# Side-chain replacements in a minibinder against a Sulfolobaceae hydrogenase maturation protease

Target protease, possibly a single domain: MAIKIIGMGNRLYGDDAIGSLVASCIGGLDAEANGFQALAFIEKGDIVFFIDAMIMDEEFNLFKINVEKAEETEISDPHRLSPIQVVSLAKKAGNVPKEAYILAIKPERIDWPGVSNEAIERVKKLFQKYNDFLASYGIIINIDELLKCVKEKSNTPWI

Starting 72-residue minibinder: MKRISKKMLRIFQAQLDFIKSLRGRDREASDYFKAELLRILREVEASEDEDDDDDDEIVDFDVQAFIALLNQ

In silico complex, binder last:
């Protein structure tokens, strides 16, 4: 059993990069836009925290994936897998995680490279709110250093 | 023939099944993920075999035969 933090997102499309950047900044696993790569990071019995941009009403949220009911569903974005679809494929490959969560950030814009100030603020609020929960899994985040790192990497998405 | 782990073989088989299941539901998504899997398979074919990670059973994998299945 391992704790895995998996960041997903396309660094070419504005705030869609947020999960990839955050994961790379906190020593997580960066799948970028490649959901099939995210699948390869998961092992049976892992506890998985996805970081991903999600179109939703809230500015940020923490969702628990129902691993038992995670099934192949309709594709909402034809150009990448969702965390739920990644979990569904992991189950089919015999690598079902024990628990899976989404640390979700609402994107403000998804156009050209570089994350918005709004997305950075939402990352700050997310980790401020869920700090104790993440700490219960041994995940310790220096929020100020994270925000600095995300802003710096946002300016050089090719790296 | 390439040497890959059984874990990777199971992952490739699940990806193939997923892509084929999309064919009748969302052809754009099916074509997109097929292109992604082809790119990964070309990288596997071009890479050197791993010799330092034996925590899973290693099997022979015919990359071109798998690509043929994917193109059906």
């Amino acid at each position: 059993m391992a704790i895995k933090i998996i960041g997903m997102g396309n660094r070419l499309y504005g705030d869609d990069a947020i999960g990839s950047l955050v994961a790379s900044c906190i020593g997580g696993l960066d799948a970028e836009a490649n959901g099939f790569q995210a699948l390869a990071f998961i092992e049976k019995g892992d506890i998985v925290f996805f970081i991903d941009a999600m179109i939703m009403d809230e500015e940020f949220n923490l969702f628990k994936i129902n691993v038992e009911k995670a099934e192949e569903t309709e594709i909402s974005d034809p150009h990448r897998l969702s965390p739920i679809q990644v979990v569904s494929l992991a189950k089919k490959a015999g690598n079902v995680p024990k628990e899976a969560y989404i640390l979700a950030i609402k994107p403000e814009r998804i156009d050209w490279p570089g994350v918005s100030n709004e997305a950075i603020e939402r990352v700050k609020k997310l980790f401020q709110k869920y700090n104790d929960f993440l700490a219960s899994y041994g995940i310790i985040i220096n929020i100020d250093e994270l925000l600095k790192c995300v802003k710096e990497k946002s300016n050089t998405p090719w790296i | 023939m390439k040497r890959i782990s059984k874990k990777m073989l199971r992952i490739f088989q699940a990806q193939l099944d997923f892509i084929k299941s999309l064919r009748g539901r969302d052809r754009e998504a099916s074509d997109y993920f097929k292109a992604e899997l082809l790119r990964i398979l070309r990288e596997v074919e071009a890479s050197e075999d791993e010799d330092d990670d034996d925590d899973d059973e290693i099997v022979d994998f015919d990359v071109q035969a798998f690509i043929a299945l994917l193109n059906q």

The target site comprised a hydrophobic patch (Phe36, Leu39, Ile75, Leu81, Leu89), the loop segment Pro78 to Arg80, and the acidic Glu43 and Glu72. The binder covered it with helices 1 and 2. All structures and binding outcomes here were computed predictions, not measurements.

Each trial modified the incumbent, the best design up to that point, and replacements were carried forward only where stated. Residues belong to the binder unless assigned to the target.

## Trial 1

Three replacements were combined: leucine 22 to isoleucine, arginine 25 to phenylalanine and tyrosine 32 to methionine. In helix 1, Leu22 had touched target Ile75 and Arg25 had formed a salt bridge with target Glu72; in helix 2, Tyr32 had rested on target His79. The result was a predicted loss, without a reliable bound structure. Removing the salt bridge may have contributed, but no replacement was isolated.

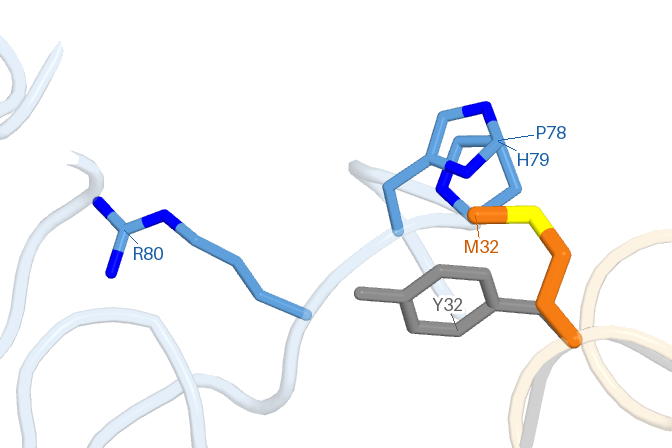
Tyrosine 32 (gray) to methionine (orange), overlaid on the incumbent's pose, with target Pro78, His79 and Arg80 (blue). These views use one predicted model apiece and draw its polar contacts as dashes; the discussion ignores those that don't recur across predictions.

## Trial 2

Isoleucine 11 to valine in helix 1 accompanied glutamate 36 to leucine in helix 2. Ile11 had lain against target Leu39, while Glu36 had grazed target Asn34. A predicted loss followed, and the binder's placement became uncertain. Valine may have been too short, or leucine ill suited to a polar neighbour.

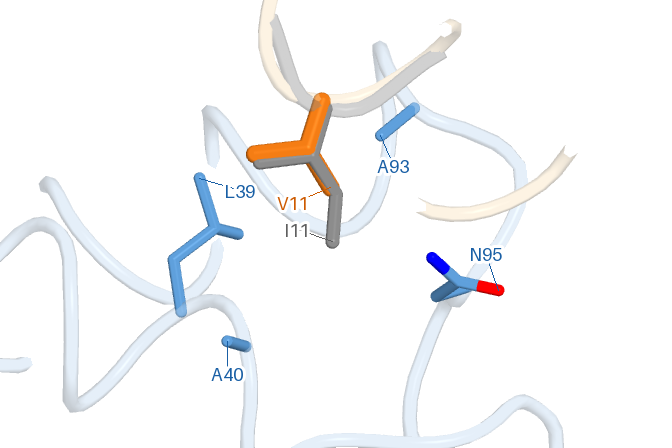
Isoleucine 11 to valine, overlaid on the incumbent's pose, with target Leu39, Ala40, Ala93 and Asn95.

## Trial 3

Helix 2 received alanine 29 to serine and arginine 39 to glutamine. Ala29 had sat against target Pro78, and Arg39 had brushed target Asn34. The pair gave a predicted loss and no dependable complex. One possible cause was a polar hydroxyl facing the nonpolar proline ring.

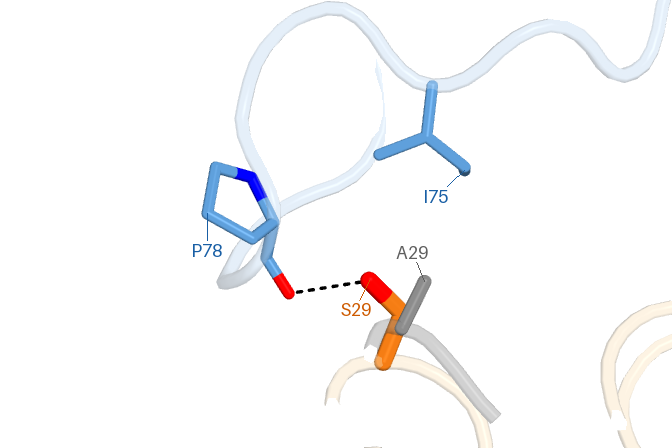
Alanine 29 to serine, with target Ile75 and Pro78.

## Trial 4

Phenylalanine 18 to valine altered a helix 1 residue that had contacted target Phe36, Glu72, Ile75, Leu81 and Leu89. This was a predicted loss, leaving the binding geometry unresolved. Valine probably could not span the surface covered by the ring.

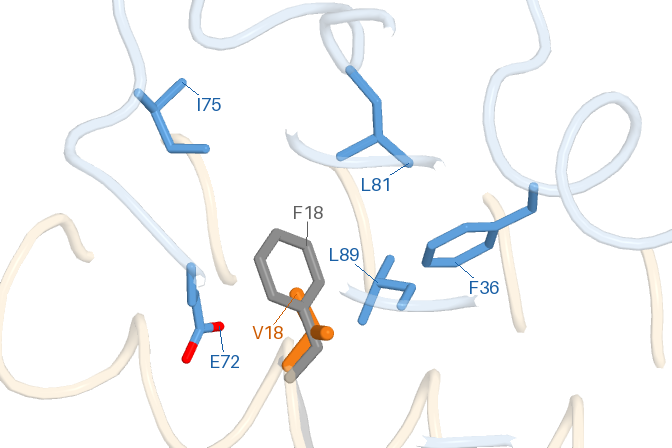
Phenylalanine 18 to valine, overlaid on the incumbent's pose, with target Phe36, Glu72, Ile75, Leu81 and Leu89.

## Trial 5

Phenylalanine 33 to leucine changed a helix 2 residue nestled against target Phe36, Arg80 and Leu81. A loss was predicted, and the variant could not be placed reliably. Hydrophobicity alone seemed insufficient without the ring's size or flat shape.

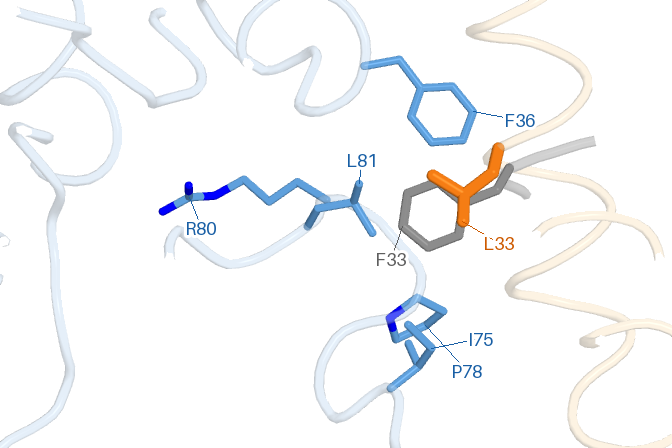
Phenylalanine 33 to leucine, with target Phe36, Ile75, Pro78, Arg80 and Leu81.

## Trial 6

Arginine 10 to isoleucine, in helix 1, was paired with glutamate 36 to arginine. The original residues had lightly touched target Ala93 and Asn34, respectively. The variant showed a predicted loss, with no trustworthy bound arrangement. Such marginal contacts did not explain it.

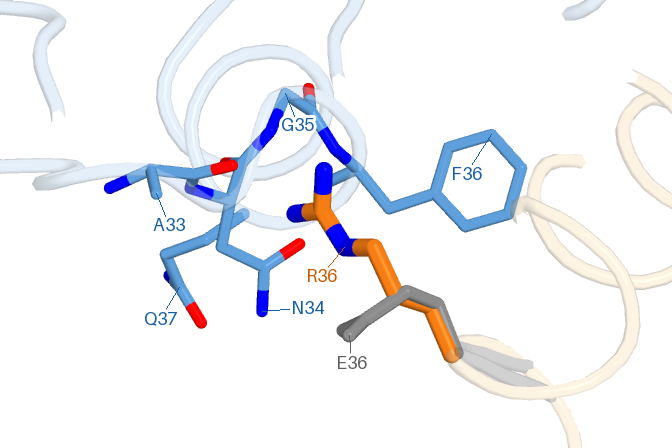
Glutamate 36 to arginine, overlaid on the incumbent's pose, with target Ala33 through Gln37.

## Trial 7

Glutamate 28 to leucine altered a helix 2 contact with target Pro78. It produced a predicted loss and an ill-defined complex. This position beside the target loop may prefer a polar side chain.

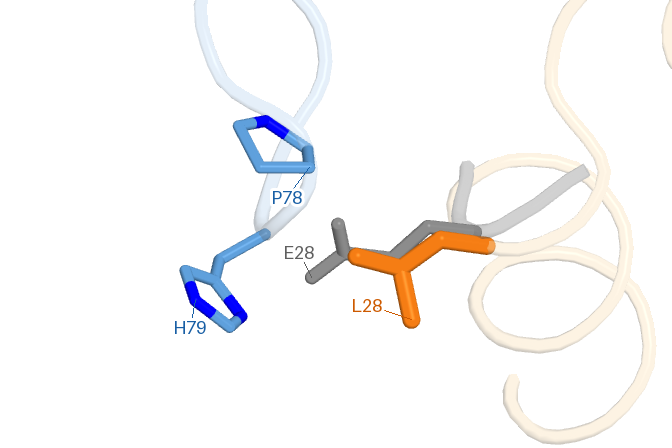
Glutamate 28 to leucine, with target Pro78 and His79.

## Trial 8

Tyrosine 32 to phenylalanine and glutamate 45 to leucine were made in helix 2. Tyr32 had leaned on target His79, whereas Glu45 had lacked a persistent contact. A predicted gain brought both into the incumbent. Phe32 still met target His79, and Leu45 stayed off the interface. Shedding the hydroxyl may have eased burial of the ring, or leucine may have stabilized the helix; the two were not separated.

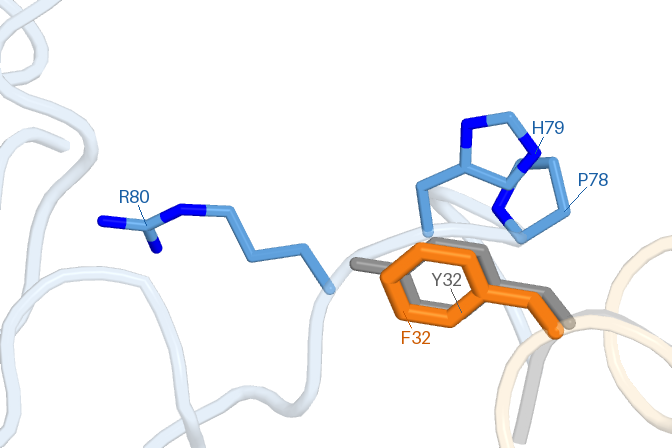
Tyrosine 32 to phenylalanine, with target Pro78, His79 and Arg80.

## Trial 9

Lysine 7 to tyrosine was combined with phenylalanine 33 to leucine. From helix 1, Lys7 had hydrogen-bonded to the backbone of target Ala40 and Ile42, formed a salt bridge with target Glu43 and touched target Asn95. Phe33 had contacted target Phe36, Arg80 and Leu81. The predicted loss was large, and no reliable complex emerged. Leu33 had already been unfavorable alone, and losing the lysine's charged amine plausibly added to the cost.

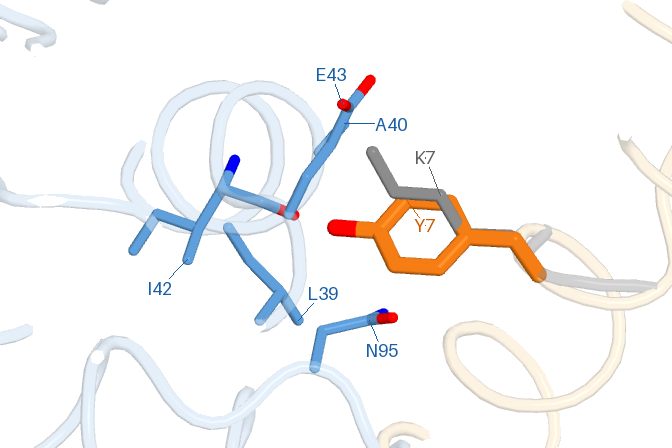
Lysine 7 to tyrosine, overlaid on the incumbent's pose, with target Leu39, Ala40, Ile42, Glu43 and Asn95.

## Trial 10

Glutamine 15 to leucine changed a helix 1 residue lying against target Phe36 and Leu39. This single replacement yielded a large predicted gain and was carried forward. Leu15 kept the same partners, while target Phe36 gained contact with binder Glu36 and lost it with binder Phe18 and Ile19. A hydrocarbon side chain probably suited this nonpolar patch better than an amide, which is costly to bury without hydrogen bonds.

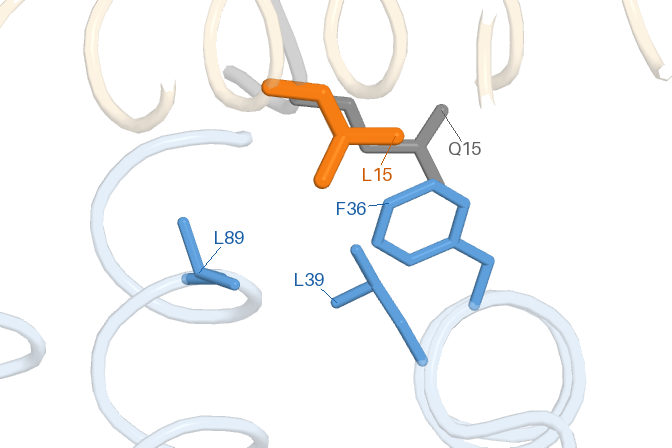
Glutamine 15 to leucine, with target Phe36, Leu39 and Leu89.

## Trial 11

The replacement was phenylalanine 18 to isoleucine, where the ring had touched target Glu72, Ile75, Leu81 and Leu89. A large predicted loss resulted, with the binder's position in doubt. As with valine, a smaller, β-branched side chain apparently could not substitute for the ring.

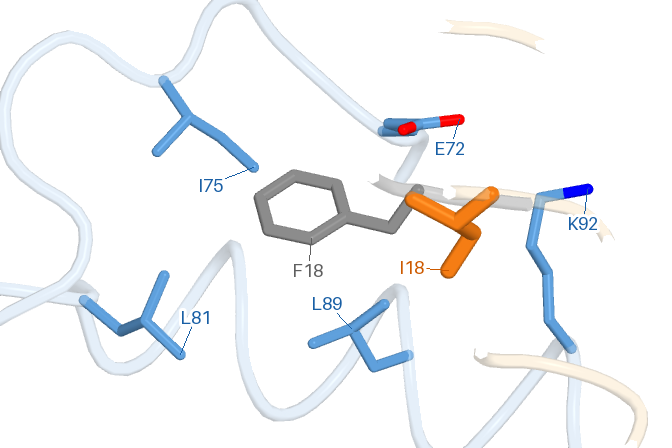
Phenylalanine 18 to isoleucine, with target Glu72, Ile75, Leu81, Leu89 and Lys92.

## Trial 12

Leucine 37 to glutamine affected a helix 2 residue that by then only skimmed target Phe36. The outcome was a large predicted loss. Gln37 made no lasting target contact. Target Phe36 exchanged binder Phe33 for Met8, Ile11 and Phe12, and binder Glu28 lost its hydrogen bond and packing with target His79. These scattered changes suggested that Leu37 had helped hold the helices in position.

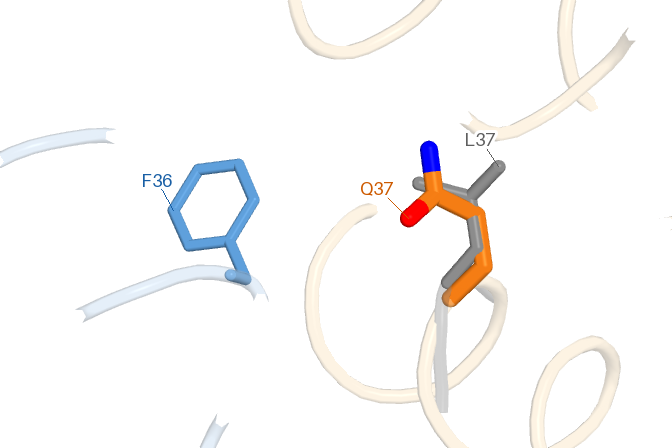
Leucine 37 to glutamine, with target Phe36.

## Trial 13

Aspartate 26 to glutamate came with phenylalanine 32 to methionine. Asp26, in the loop between the helices, had grazed target Ile75 and Pro78; Phe32 had met target His79. Together they caused a large predicted loss. Met32 retained its partner, Glu26 and Ala29 pressed against target Ile75, and Arg10 hydrogen-bonded to the backbone of target Ala93. However, Arg25 lost a hydrogen bond to the backbone of target Thr73, and Glu28 lost packing with target His79. Either replacement could have disturbed the fit along the target loop.

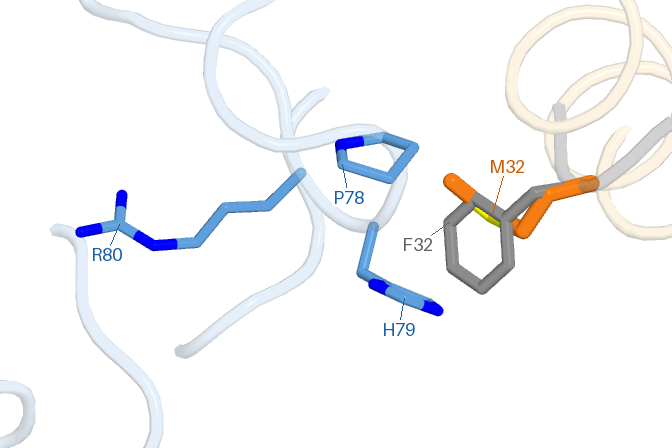
Phenylalanine 32 to methionine, with target Pro78, His79 and Arg80.

## Trial 14

Phenylalanine 12 to tyrosine and leucine 16 to lysine in helix 1 joined alanine 35 to serine in helix 2. None of these positions had engaged the target consistently. A gain was predicted, and all three entered the incumbent. The new residues also lacked stable target contacts, and Glu28 lost packing with target His79, so the contacts did not explain the gain. A more polar binder surface may have helped.

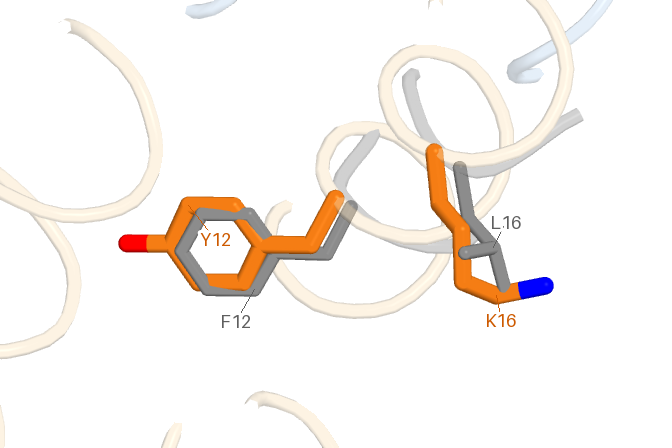
Phenylalanine 12 to tyrosine and leucine 16 to lysine, with no target residue near enough to draw.

## Trial 15

Aspartate 26 to asparagine and glutamate 50 to valine both lay in loops. Asp26 had brushed target Ile75 and Pro78, while Glu50 had no regular target partner. Predicted binding was essentially unchanged, and the incumbent stood. Asn26 kept the same faint contacts, and Val50 acquired none.

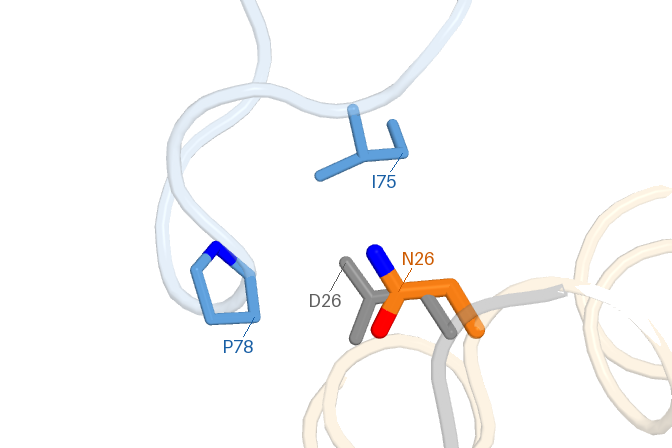
Aspartate 26 to asparagine, with target Ile75 and Pro78.

## Trial 16

Helix 1 received arginine 10 to leucine and alanine 14 to glutamate. Arg10 had rested on target Ala93, and Ala14 had just reached target Leu89, Lys92 and Ala93. The pair incurred a large predicted loss, with no dependable bound structure. Glutamate may have been too bulky or too charged for that space, although removing Arg10 could also have mattered.

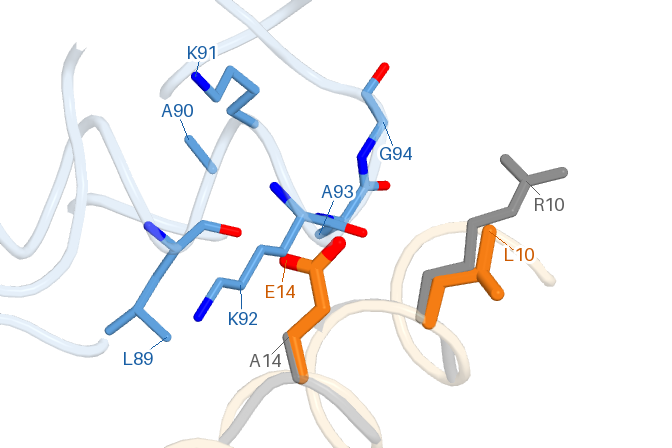
Alanine 14 to glutamate and arginine 10 to leucine, overlaid on the incumbent's pose, with target Leu89 through Gly94.

## Trial 17

Aspartate 26 to asparagine was made alone, at the loop position lightly touching target Ile75 and Pro78. A large loss was predicted, and the binder's placement was uncertain. The contacts did not explain why the same replacement had been neutral alongside Val50, so the role of Asp26 remained doubtful.

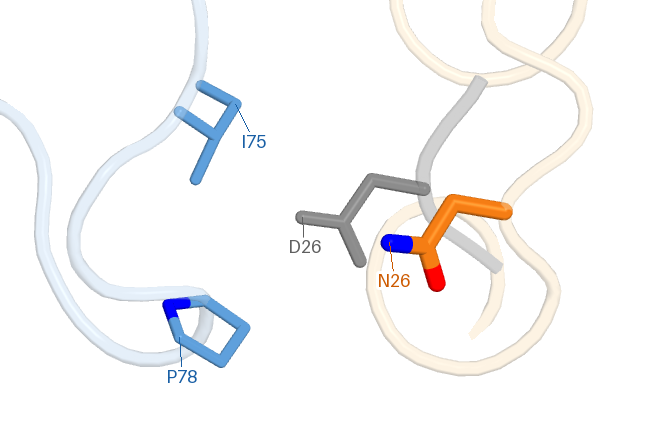
Aspartate 26 to asparagine, overlaid on the incumbent's pose, with target Ile75 and Pro78.

## Final design and target preferences

The best design arose in trial 14: MKRISKKMLRIYQALKDFIKSLRGRDREASDFFKSELLRILREVLASEDEDDDDDDEIVDFDVQAFIALLNQ

It carried Tyr12, Leu15, Lys16, Phe32, Ser35 and Leu45, and showed a large predicted gain over the start, with a confidently modelled interface.

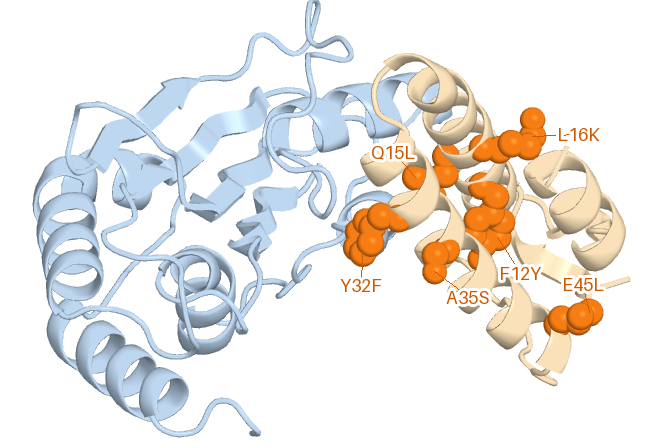
The final complex, with the target pale blue, the binder pale orange and side chains differing from the start as orange spheres.

The predictions favored a hydrophobic centre, most clearly leucine at position 15 against target Phe36 and Leu39, with Ile11 alongside. They preferred phenylalanine to the smaller aliphatic residues tried at position 18, facing target Leu81 and Leu89, and position 33, facing target Phe36, Arg80 and Leu81. Support for Ala29 against target Pro78 and Phe32 against target His79 came only from combined replacements.

Around this centre, the favored design kept polar partners: Lys7 for the backbone of target Ala40 and Ile42, Ser21 and Arg25 for target Glu72, Glu28 for target His79, and Glu36 for target Asn34. Of these, only Glu28 was tested alone. The predictions argued against shrinking Phe18 or Phe33, making Glu28 hydrophobic, making the supporting Leu37 polar and, less certainly, placing a large charged residue at position 14.